Side-chain replacements in a nanobody against a DUF3006 family protein

The target is a DUF3006 family protein from Adlercreutzia, or possibly one domain of it: MVLWGNIHGMDETNIIRDTLLEELERNERSQVIYAREIAVLPRGSVTVRMRAGHPYCYLKFREGDKVITQYVGPEEKVGDELRGNVERRRSLQDVLKRLRREHAFIEKALGRKHEA

We start from this nanobody, numbered sequentially along its chain: QVQLVESGGGLVQPGGSLRLSCAASGFTLLEFTMGWYRQAPGKQRELVARFSVLRPPDYADSVKGRFTISGDNAKNTVYLQMNSLKPEDTAVYYCNAVSILRSYRGGRPDYWGQGTQVTVSS

Folding the sequences together gives this model.
């Protein structure tokens, strides 16, 4: 059962626990940072519609049971930036999902339930 | 200055529904674990529901499937939708906010509203 030096084993356990606690705090800080950035980026998908022969960008997203279509601007003026920001939001959401899984793993390794 | 103001409590018949609101000011919801607690007369305050960017909503076993916690970042408001209410749900309901991040002094700032009464009775 106990294989390594008992006094050394306690020191290594403290170091490992302290390292996991530091990783937990860094993870939490990262999640807040990404969540704030996600909150200011456009959600949904970009739709382009022709009006009088000119293309216009709309943002389409679900809010509860409703589908909302929001006008953004002419394709030539806003299209590239809008698509870039929508894609950045999705990329950050994927990172946030990964951070949440890591957080749960670290908490389990520490024998803790989420307290914050 | 942080402030939490609950509303939406009242008297309702068993099987009915209520929606509680918690309007927050002085911080953004994204930085906090937001939650609802309740306290019935003669009992200790207990967790009902909470959520944060760190975790999906977590519920007390007694309310799972009946209550739903949610947030609206644009309105800086947290909600508790309470369906299929039972006399056992009668309590003062409190909104709570606990900072996800520790302060430079090491603590996690936390805040409470003053509570809103929910009474489930025939």
């Amino acid at each position: 059962m106990v294989l390594w030096g008992n006094i050394h084993g306690m020191d290594e356990t403290n170091i490992i626990r302290d390292t996991l606690l530091e990783e937990l705090e860094r993870n939490e800080r990262s999640q807040v940072i990404y969540a704030r950035e996600i909150a200011v980026l456009p959600r949904g998908s970009v739709t382009v519609r022709m009006r009088a022969g000119h293309p216009y960008c709309y943002l389409k997203f679900r809010e509860g049971d409703k589908v909302i279509t929001q006008y953004v601007g002419p394709e030539e003026k806003v299209g590239d930036e809008l698509r870039g920001n929508v894609e950045r939001r999705r990329s950050l959401q994927d990172v946030l999902k990964r951070l949440r899984r890591e957080h749960a793993f670290i908490e389990k390794a520490l024998g803790r339930k989420h307290e914050a | 200055q942080v402030q939490l103001v609950e509303s939406g409590g009242g008297l309702v018949q068993p099987g009915g529904s209520l929606r509680l609101s918690c309007a927050a000011s002085g911080f953004t919801l994204l930085e906090f674990t937001m939650g609802w607690y309740r306290q019935a007369p003669g009992k200790q305050r207990e967790l009902v529901a909470r959520f944060s960017v760190l975790r999906p909503p977590d519920y007390a076993d007694s309310v799972k499937g009946r209550f739903t916690i949610s947030g609206d970042n644009a309105k800086n408001t947290v909600y508790l939708q309470m369906n299929s209410l039972k006399p056992e749900d009668t309590a003062v309901y409190y909104c709570n906010a606990v900072s996800i991040l520790r302060s430079y002094r090491g603590g996690r700032p936390d805040y409470w509203g003053q509570g809103t009464q929910v009474t489930v009775s025939s």

Every structure and every effect on binding here is a computer prediction, not a measurement.

1. We begin with R102->M in the binder's CDR3, where the arginine has no steady contact with the target. When we examine binding, the prediction is a loss relative to the parent, our best design so far. The methionine variant cannot be placed on the target with confidence, and the arginine's contacts offer no explanation. We keep the starting design.

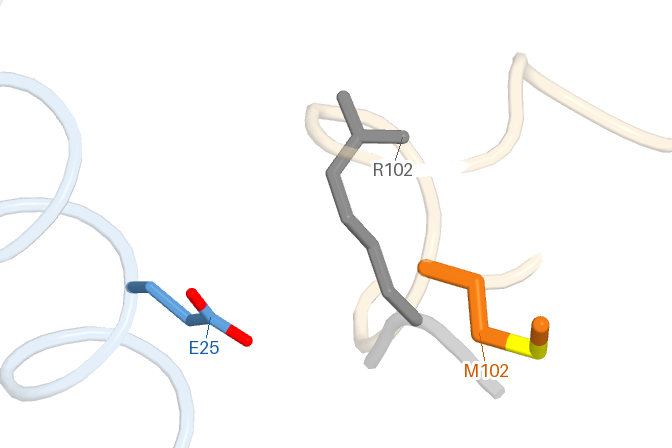
R102->M is shown near target E25, with the old side chain gray, the new one orange and target residues blue. Here and below, any dashes link polar atoms that lie close in one sampled model; some don't hold up in repeat predictions, and the text doesn't count them.

2. Next is R108->M, also in CDR3. This arginine forms a salt bridge with target E28 and rests against target A116. The replacement is predicted to disfavor binding, and no reliable pose emerges. Methionine is long but uncharged, so the missing salt bridge is the likely cause.

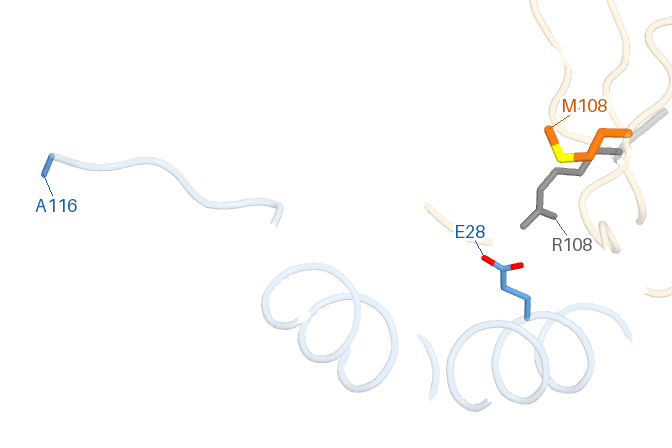
R108->M is shown with target E28 and A116.

3. Now take I100->T + R108->K. Binder I100 lies against target V32, while R108 pairs with target E28. The modelled complex seems more loosely bound, and its arrangement is uncertain. Threonine offers valine less nonpolar surface, and lysine keeps the charge without arginine's forked hydrogen-bonding tip. Either could be responsible.

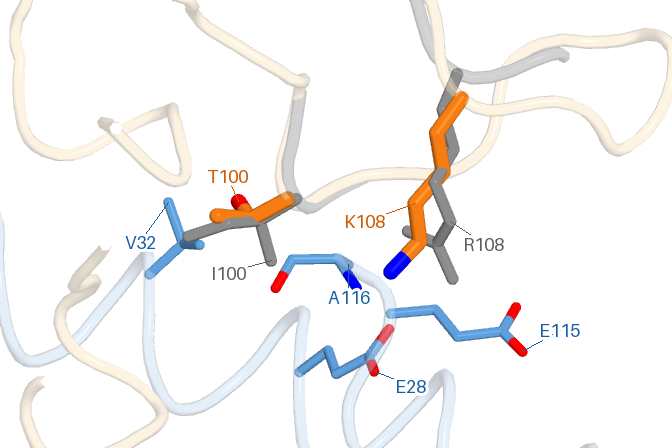
I100->T + R108->K is laid onto the parent's pose, with target E28, V32, E115 and A116.

4. With I100->F, we change only the CDR3 residue touching target V32. What this does to predicted binding is reduce it. The variant finds no convincing position on the target. Since phenylalanine is also hydrophobic, the trouble may be the size and flatness of its ring.

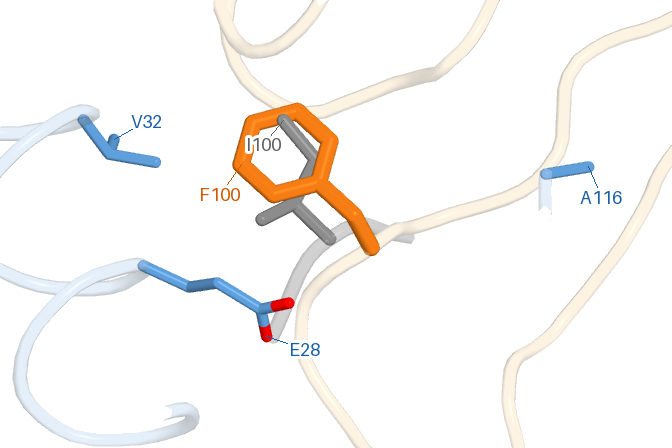
I100->F is shown with target E28, V32 and A116.

5. We move to CDR2 for R55->S. The arginine makes a salt bridge with target E107, and both touches and hydrogen-bonds to target H114. The replacement appears to have no effect on computed binding. Serine holds no steady contact, and binder T33 also leaves target A116, so these interactions seem dispensable. The parent stays.

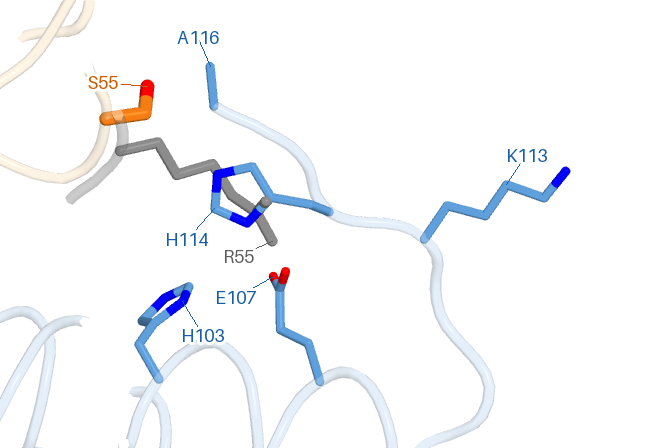
R55->S is shown with target H103, E107, K113, H114 and A116.

6. Back in CDR3, L101->F replaces a leucine lying against target E28 and R29. In the prediction, this variant underperforms the parent. It has no dependable pose, so we can only infer that a rigid ring fits this stretch of helix less well than a branched aliphatic chain.

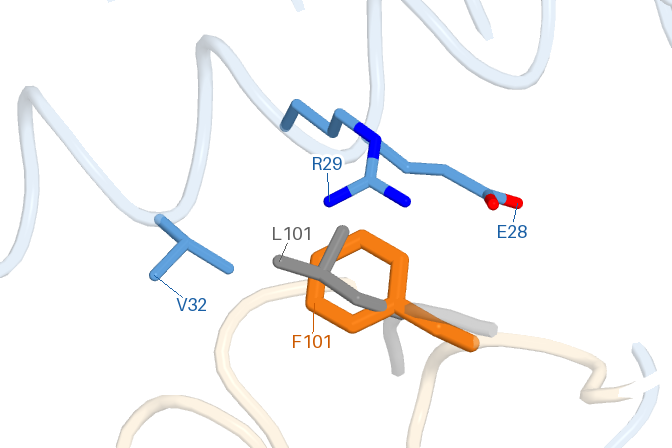
L101->F is shown with target E28, R29 and V32.

7. Now consider I100->L + L101->I + R102->I. In the parent, the first two touch target V32, E28 and R29, and the third has no steady partner. Here the prediction for binding is a gain over the parent, and we carry all three forward. The pose shifts. Binder L100 stays on V32, I101 adds target E25, and I102 settles against target L24, E25 and E28, with a backbone hydrogen bond to E28. Elsewhere, binder V53 reaches V32, and the backbones of binder L54 and G106 bond to target R100 and R112. CDR1 gives up contacts, including its E31 salt bridge to target R36. The loop probably fits the helix better, since even glutamate and arginine have carbon stems to pack against, but we cannot yet separate the replacements.

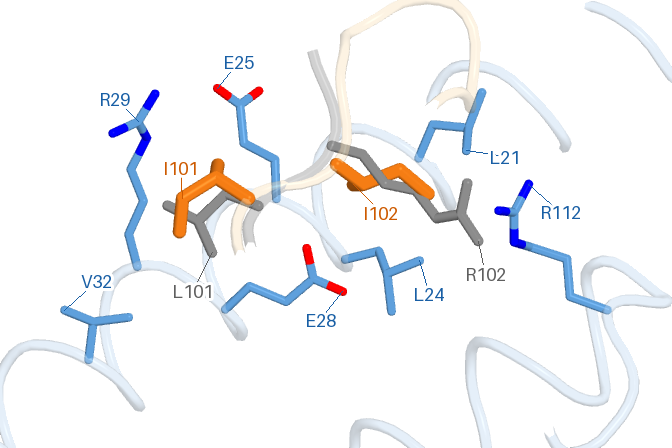
L101->I and R102->I are shown with the old binder laid onto the new pose, beside target L21, L24, E25, E28, R29, V32 and R112.

8. In CDR1 we have T28->D, at a threonine with no steady target contact. This replacement is predicted to favor binding, and the variant becomes the parent. Binder D28 forms a salt bridge with target R36, while binder V53 and I101 slip off target V32 and E25, respectively. Giving that arginine an acidic partner again probably outweighs the lost packing.

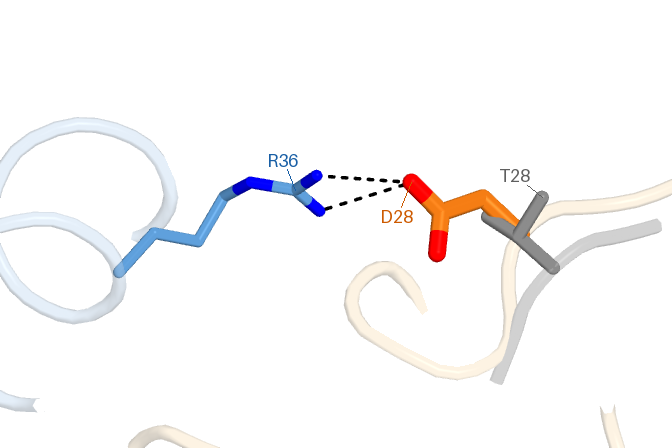
T28->D is shown with target R36.

9. Next comes D28->W + I101->E + I102->Y. The aspartate pairs with target R36, and the isoleucines together cover target L24, E25, E28 and R29. The modelled complex seems far more loosely bound, with no trustworthy pose. Tryptophan cannot make the salt bridge, glutamate brings negative charge toward an acidic patch, and tyrosine adds bulk. Any of these could contribute.

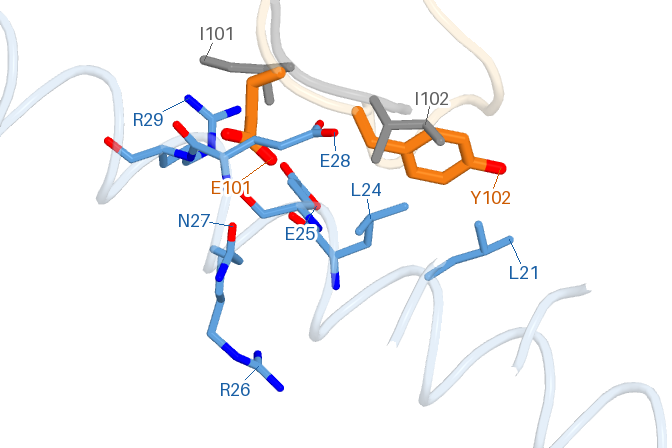
I101->E and I102->Y are laid onto the parent's pose, with target L21, L24, E25, R26, N27, E28 and R29.

10. Y104->F removes the hydroxyl from a CDR3 tyrosine that only grazes target L21. What this does to predicted binding is essentially nothing. Phenylalanine makes the same glancing contact, which suggests that the hydroxyl contributes little. We keep the parent.

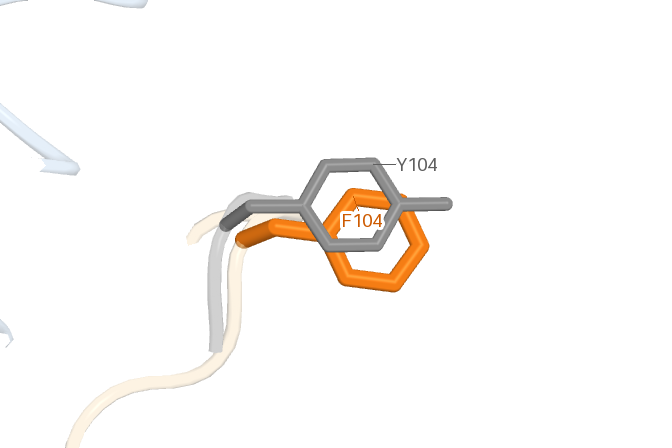
Y104->F is shown with no target residue close enough to draw.

11. L29->I + Y104->T pairs that same tyrosine with a CDR1 leucine that has no steady contact. The combination appears to improve computed binding, and both replacements go forward. Binder I29 still has no steady partner, but T104 sits against target E22 and E25, and binder I101 picks up target E25 and V32. A smaller residue at 104 may let the loop lie closer, although an indirect effect of I29 remains possible.

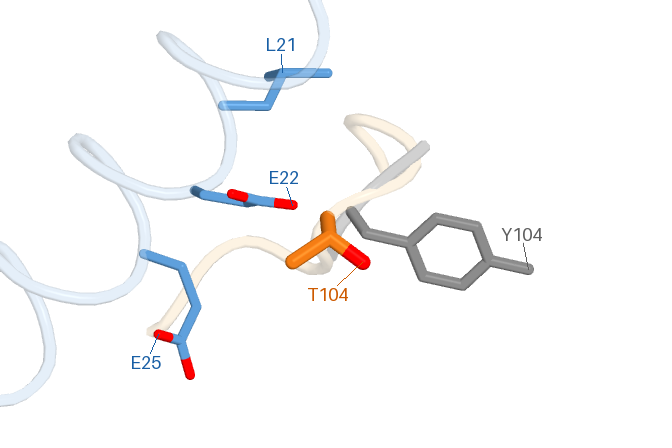
Y104->T is shown with target L21, E22 and E25.

12. Now we look at F32->Y + R105->K. Binder F32, in CDR1, has no steady contact, and R105, in CDR3, just brushes target R17 and L21. This variant is predicted to match the parent, which stays. Tyrosine finds no partner and lysine only skims L21, as we might expect of conservative changes at the margins.

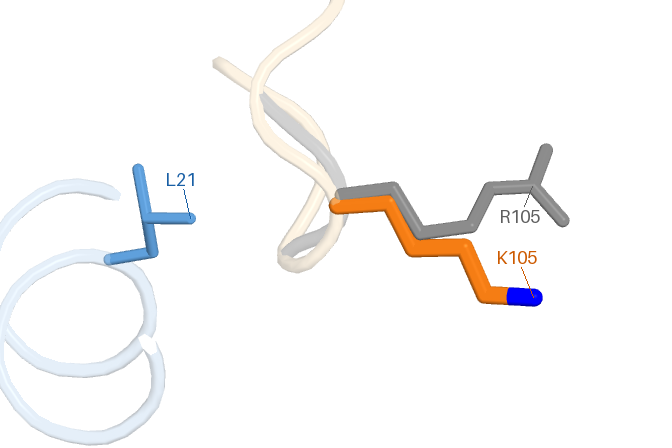
R105->K is shown with target L21.

13. We return to CDR2 with R55->G. In the current pose, this arginine sits near another positive charge, target R100. Predicted binding shows parity with the parent, so we leave it in place. Glycine removes the possible repulsion and makes no steady contact. Together with the serine variant, this suggests that the side chain matters little.

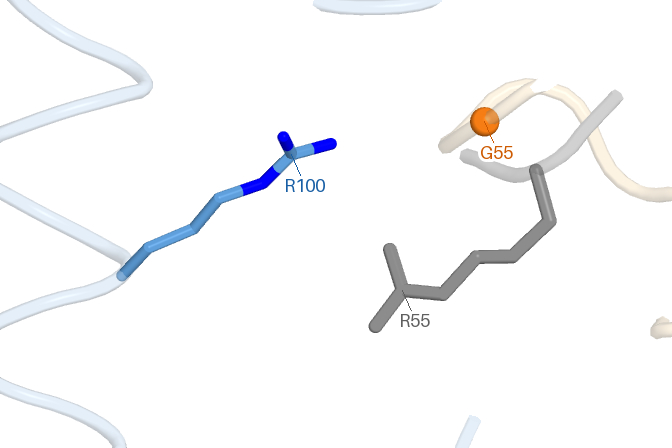
R55->G is shown with target R100.

14. I101->F changes a CDR3 isoleucine that now spans target E25, E28, R29 and V32. The replacement is predicted to disfavor binding strongly. The pose shifts, and the ring keeps E28, R29 and V32 but not E25. Binder L100 loses target V32, and I102 loses target L24. CDR2 gains contacts, including the R55 salt bridge to target E107, yet these do not compensate. The ring probably pushes its neighbors out of place, consistent with the earlier phenylalanine here.

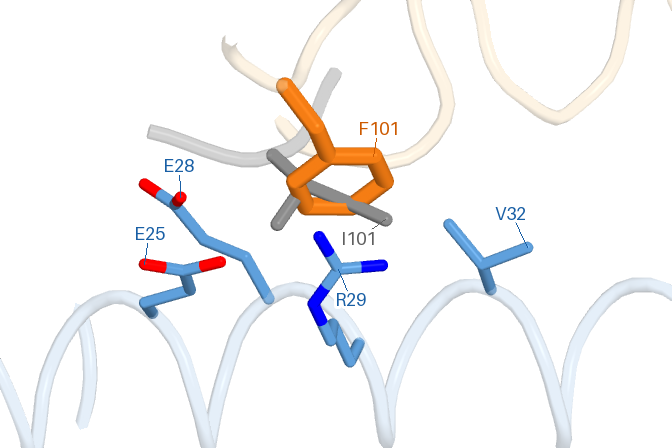
I101->F is shown with target E25, E28, R29 and V32.

15. Here is R105->K by itself, at the arginine that lightly touches target R17 and L21. The modelled complex seems just as tightly bound. Lysine again brushes L21, and binder R55 is no longer close to target R100. Either basic residue seems to serve at this edge, and the parent stays.

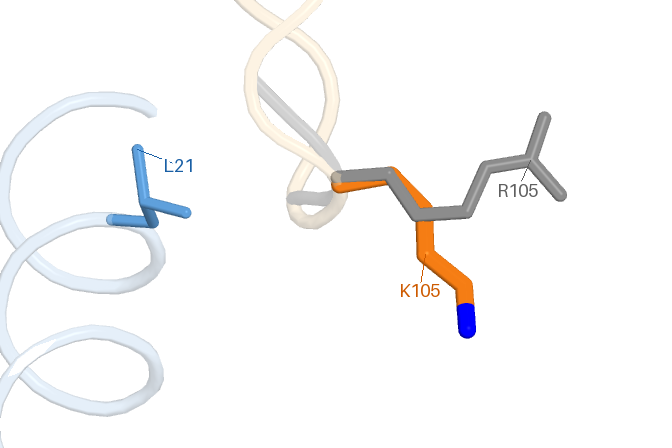
R105->K is shown with target L21.

16. I102->R restores the original residue where isoleucine lies against target L24, E25 and E28. What this does to predicted binding is reduce it. Arginine keeps the L24 contact and the backbone bond to E28, and even forms salt bridges with target E28 and E107. But the packing against E25 and E28 goes, as does the bond from binder G106 to target R112. Isoleucine's compact, branched shape seems to matter more than charge pairing. Nonpolar character alone is probably not enough, given the methionine result in the starting design.

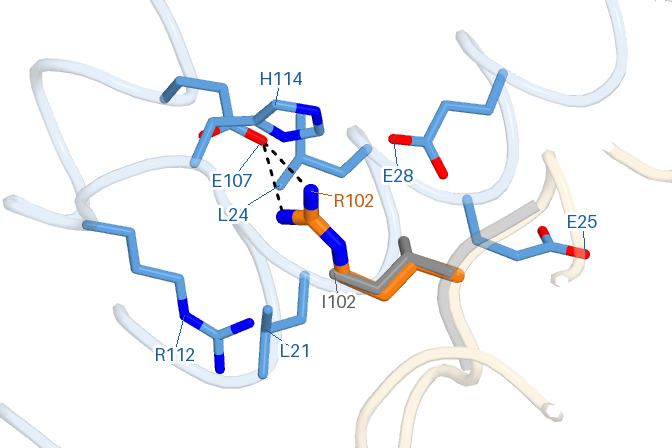
I102->R is shown with target L21, L24, E25, E28, E107, R112 and H114.

17. R108->N replaces the CDR3 arginine that still forms a salt bridge with target E28. This appears to impair computed binding severely, leaving no reliable pose. Asparagine is polar but short and neutral, so it probably cannot stand in for that ion pair.

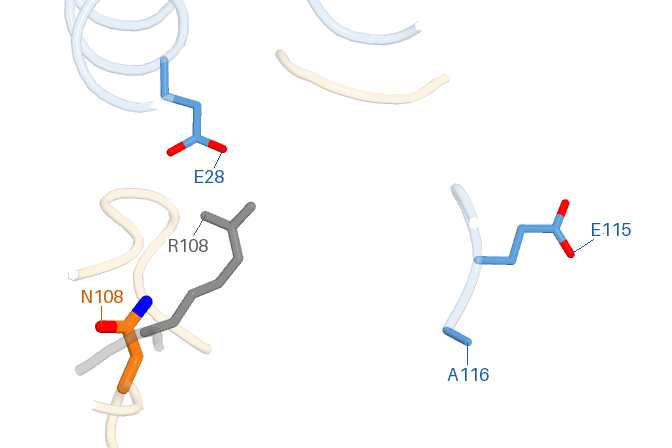
R108->N is shown with target E28, E115 and A116.

18. R108->E reverses the charge on the binder's side of that same salt bridge with target E28. In the prediction, this variant falls far below the parent and cannot be placed with confidence. An acid would now face an acid, so repulsion may add to the loss of the bridge.

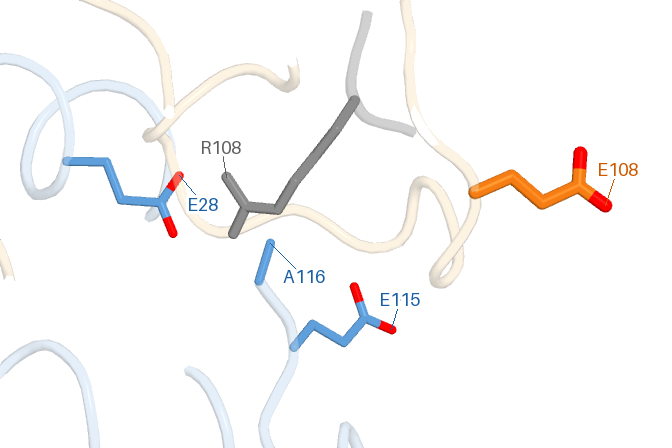
R108->E is laid onto the parent's pose, with target E28, E115 and A116.

The best design overall is variant 11, carrying T28->D + L29->I + I100->L + L101->I + R102->I + Y104->T. It is predicted to bind far better than the start, with moderate confidence in the modelled interface.

Its sequence is: QVQLVESGGGLVQPGGSLRLSCAASGFDILEFTMGWYRQAPGKQRELVARFSVLRPPDYADSVKGRFTISGDNAKNTVYLQMNSLKPEDTAVYYCNAVSLIISTRGGRPDYWGQGTQVTVSS

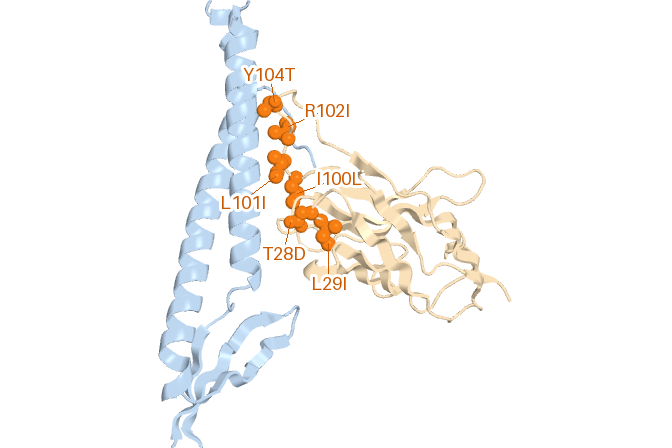
The whole final complex is shown, with the target pale blue, the binder pale orange and the side chains that differ from the start as orange spheres.

So what does this target want? The predictions favor branched aliphatic side chains in CDR3, laid along the target's helical surface from L24 to V32. That means leucine at binder position 100 and isoleucine at 101 and 102, with the clearest individual evidence for 102. They also favor a small threonine at 104, against target E22 and E25, though it arrives together with I29.

Around this packing, the predictions favor specific charge pairs. Binder R108 faces target E28, and every variant that replaces it fares worse. Binder D28 faces target R36, which also pairs with binder E31 in the final model. In CDR2, V53 and L54 rest on target A35 and Q31, but neither has been varied. Binder positions 32, 55 and 105 tolerate the replacements tried.

The predictions argue against phenylalanine at binder 100 or 101, against a neutral or acidic residue at 108, and against trading the close fit at 102 for extra salt bridges.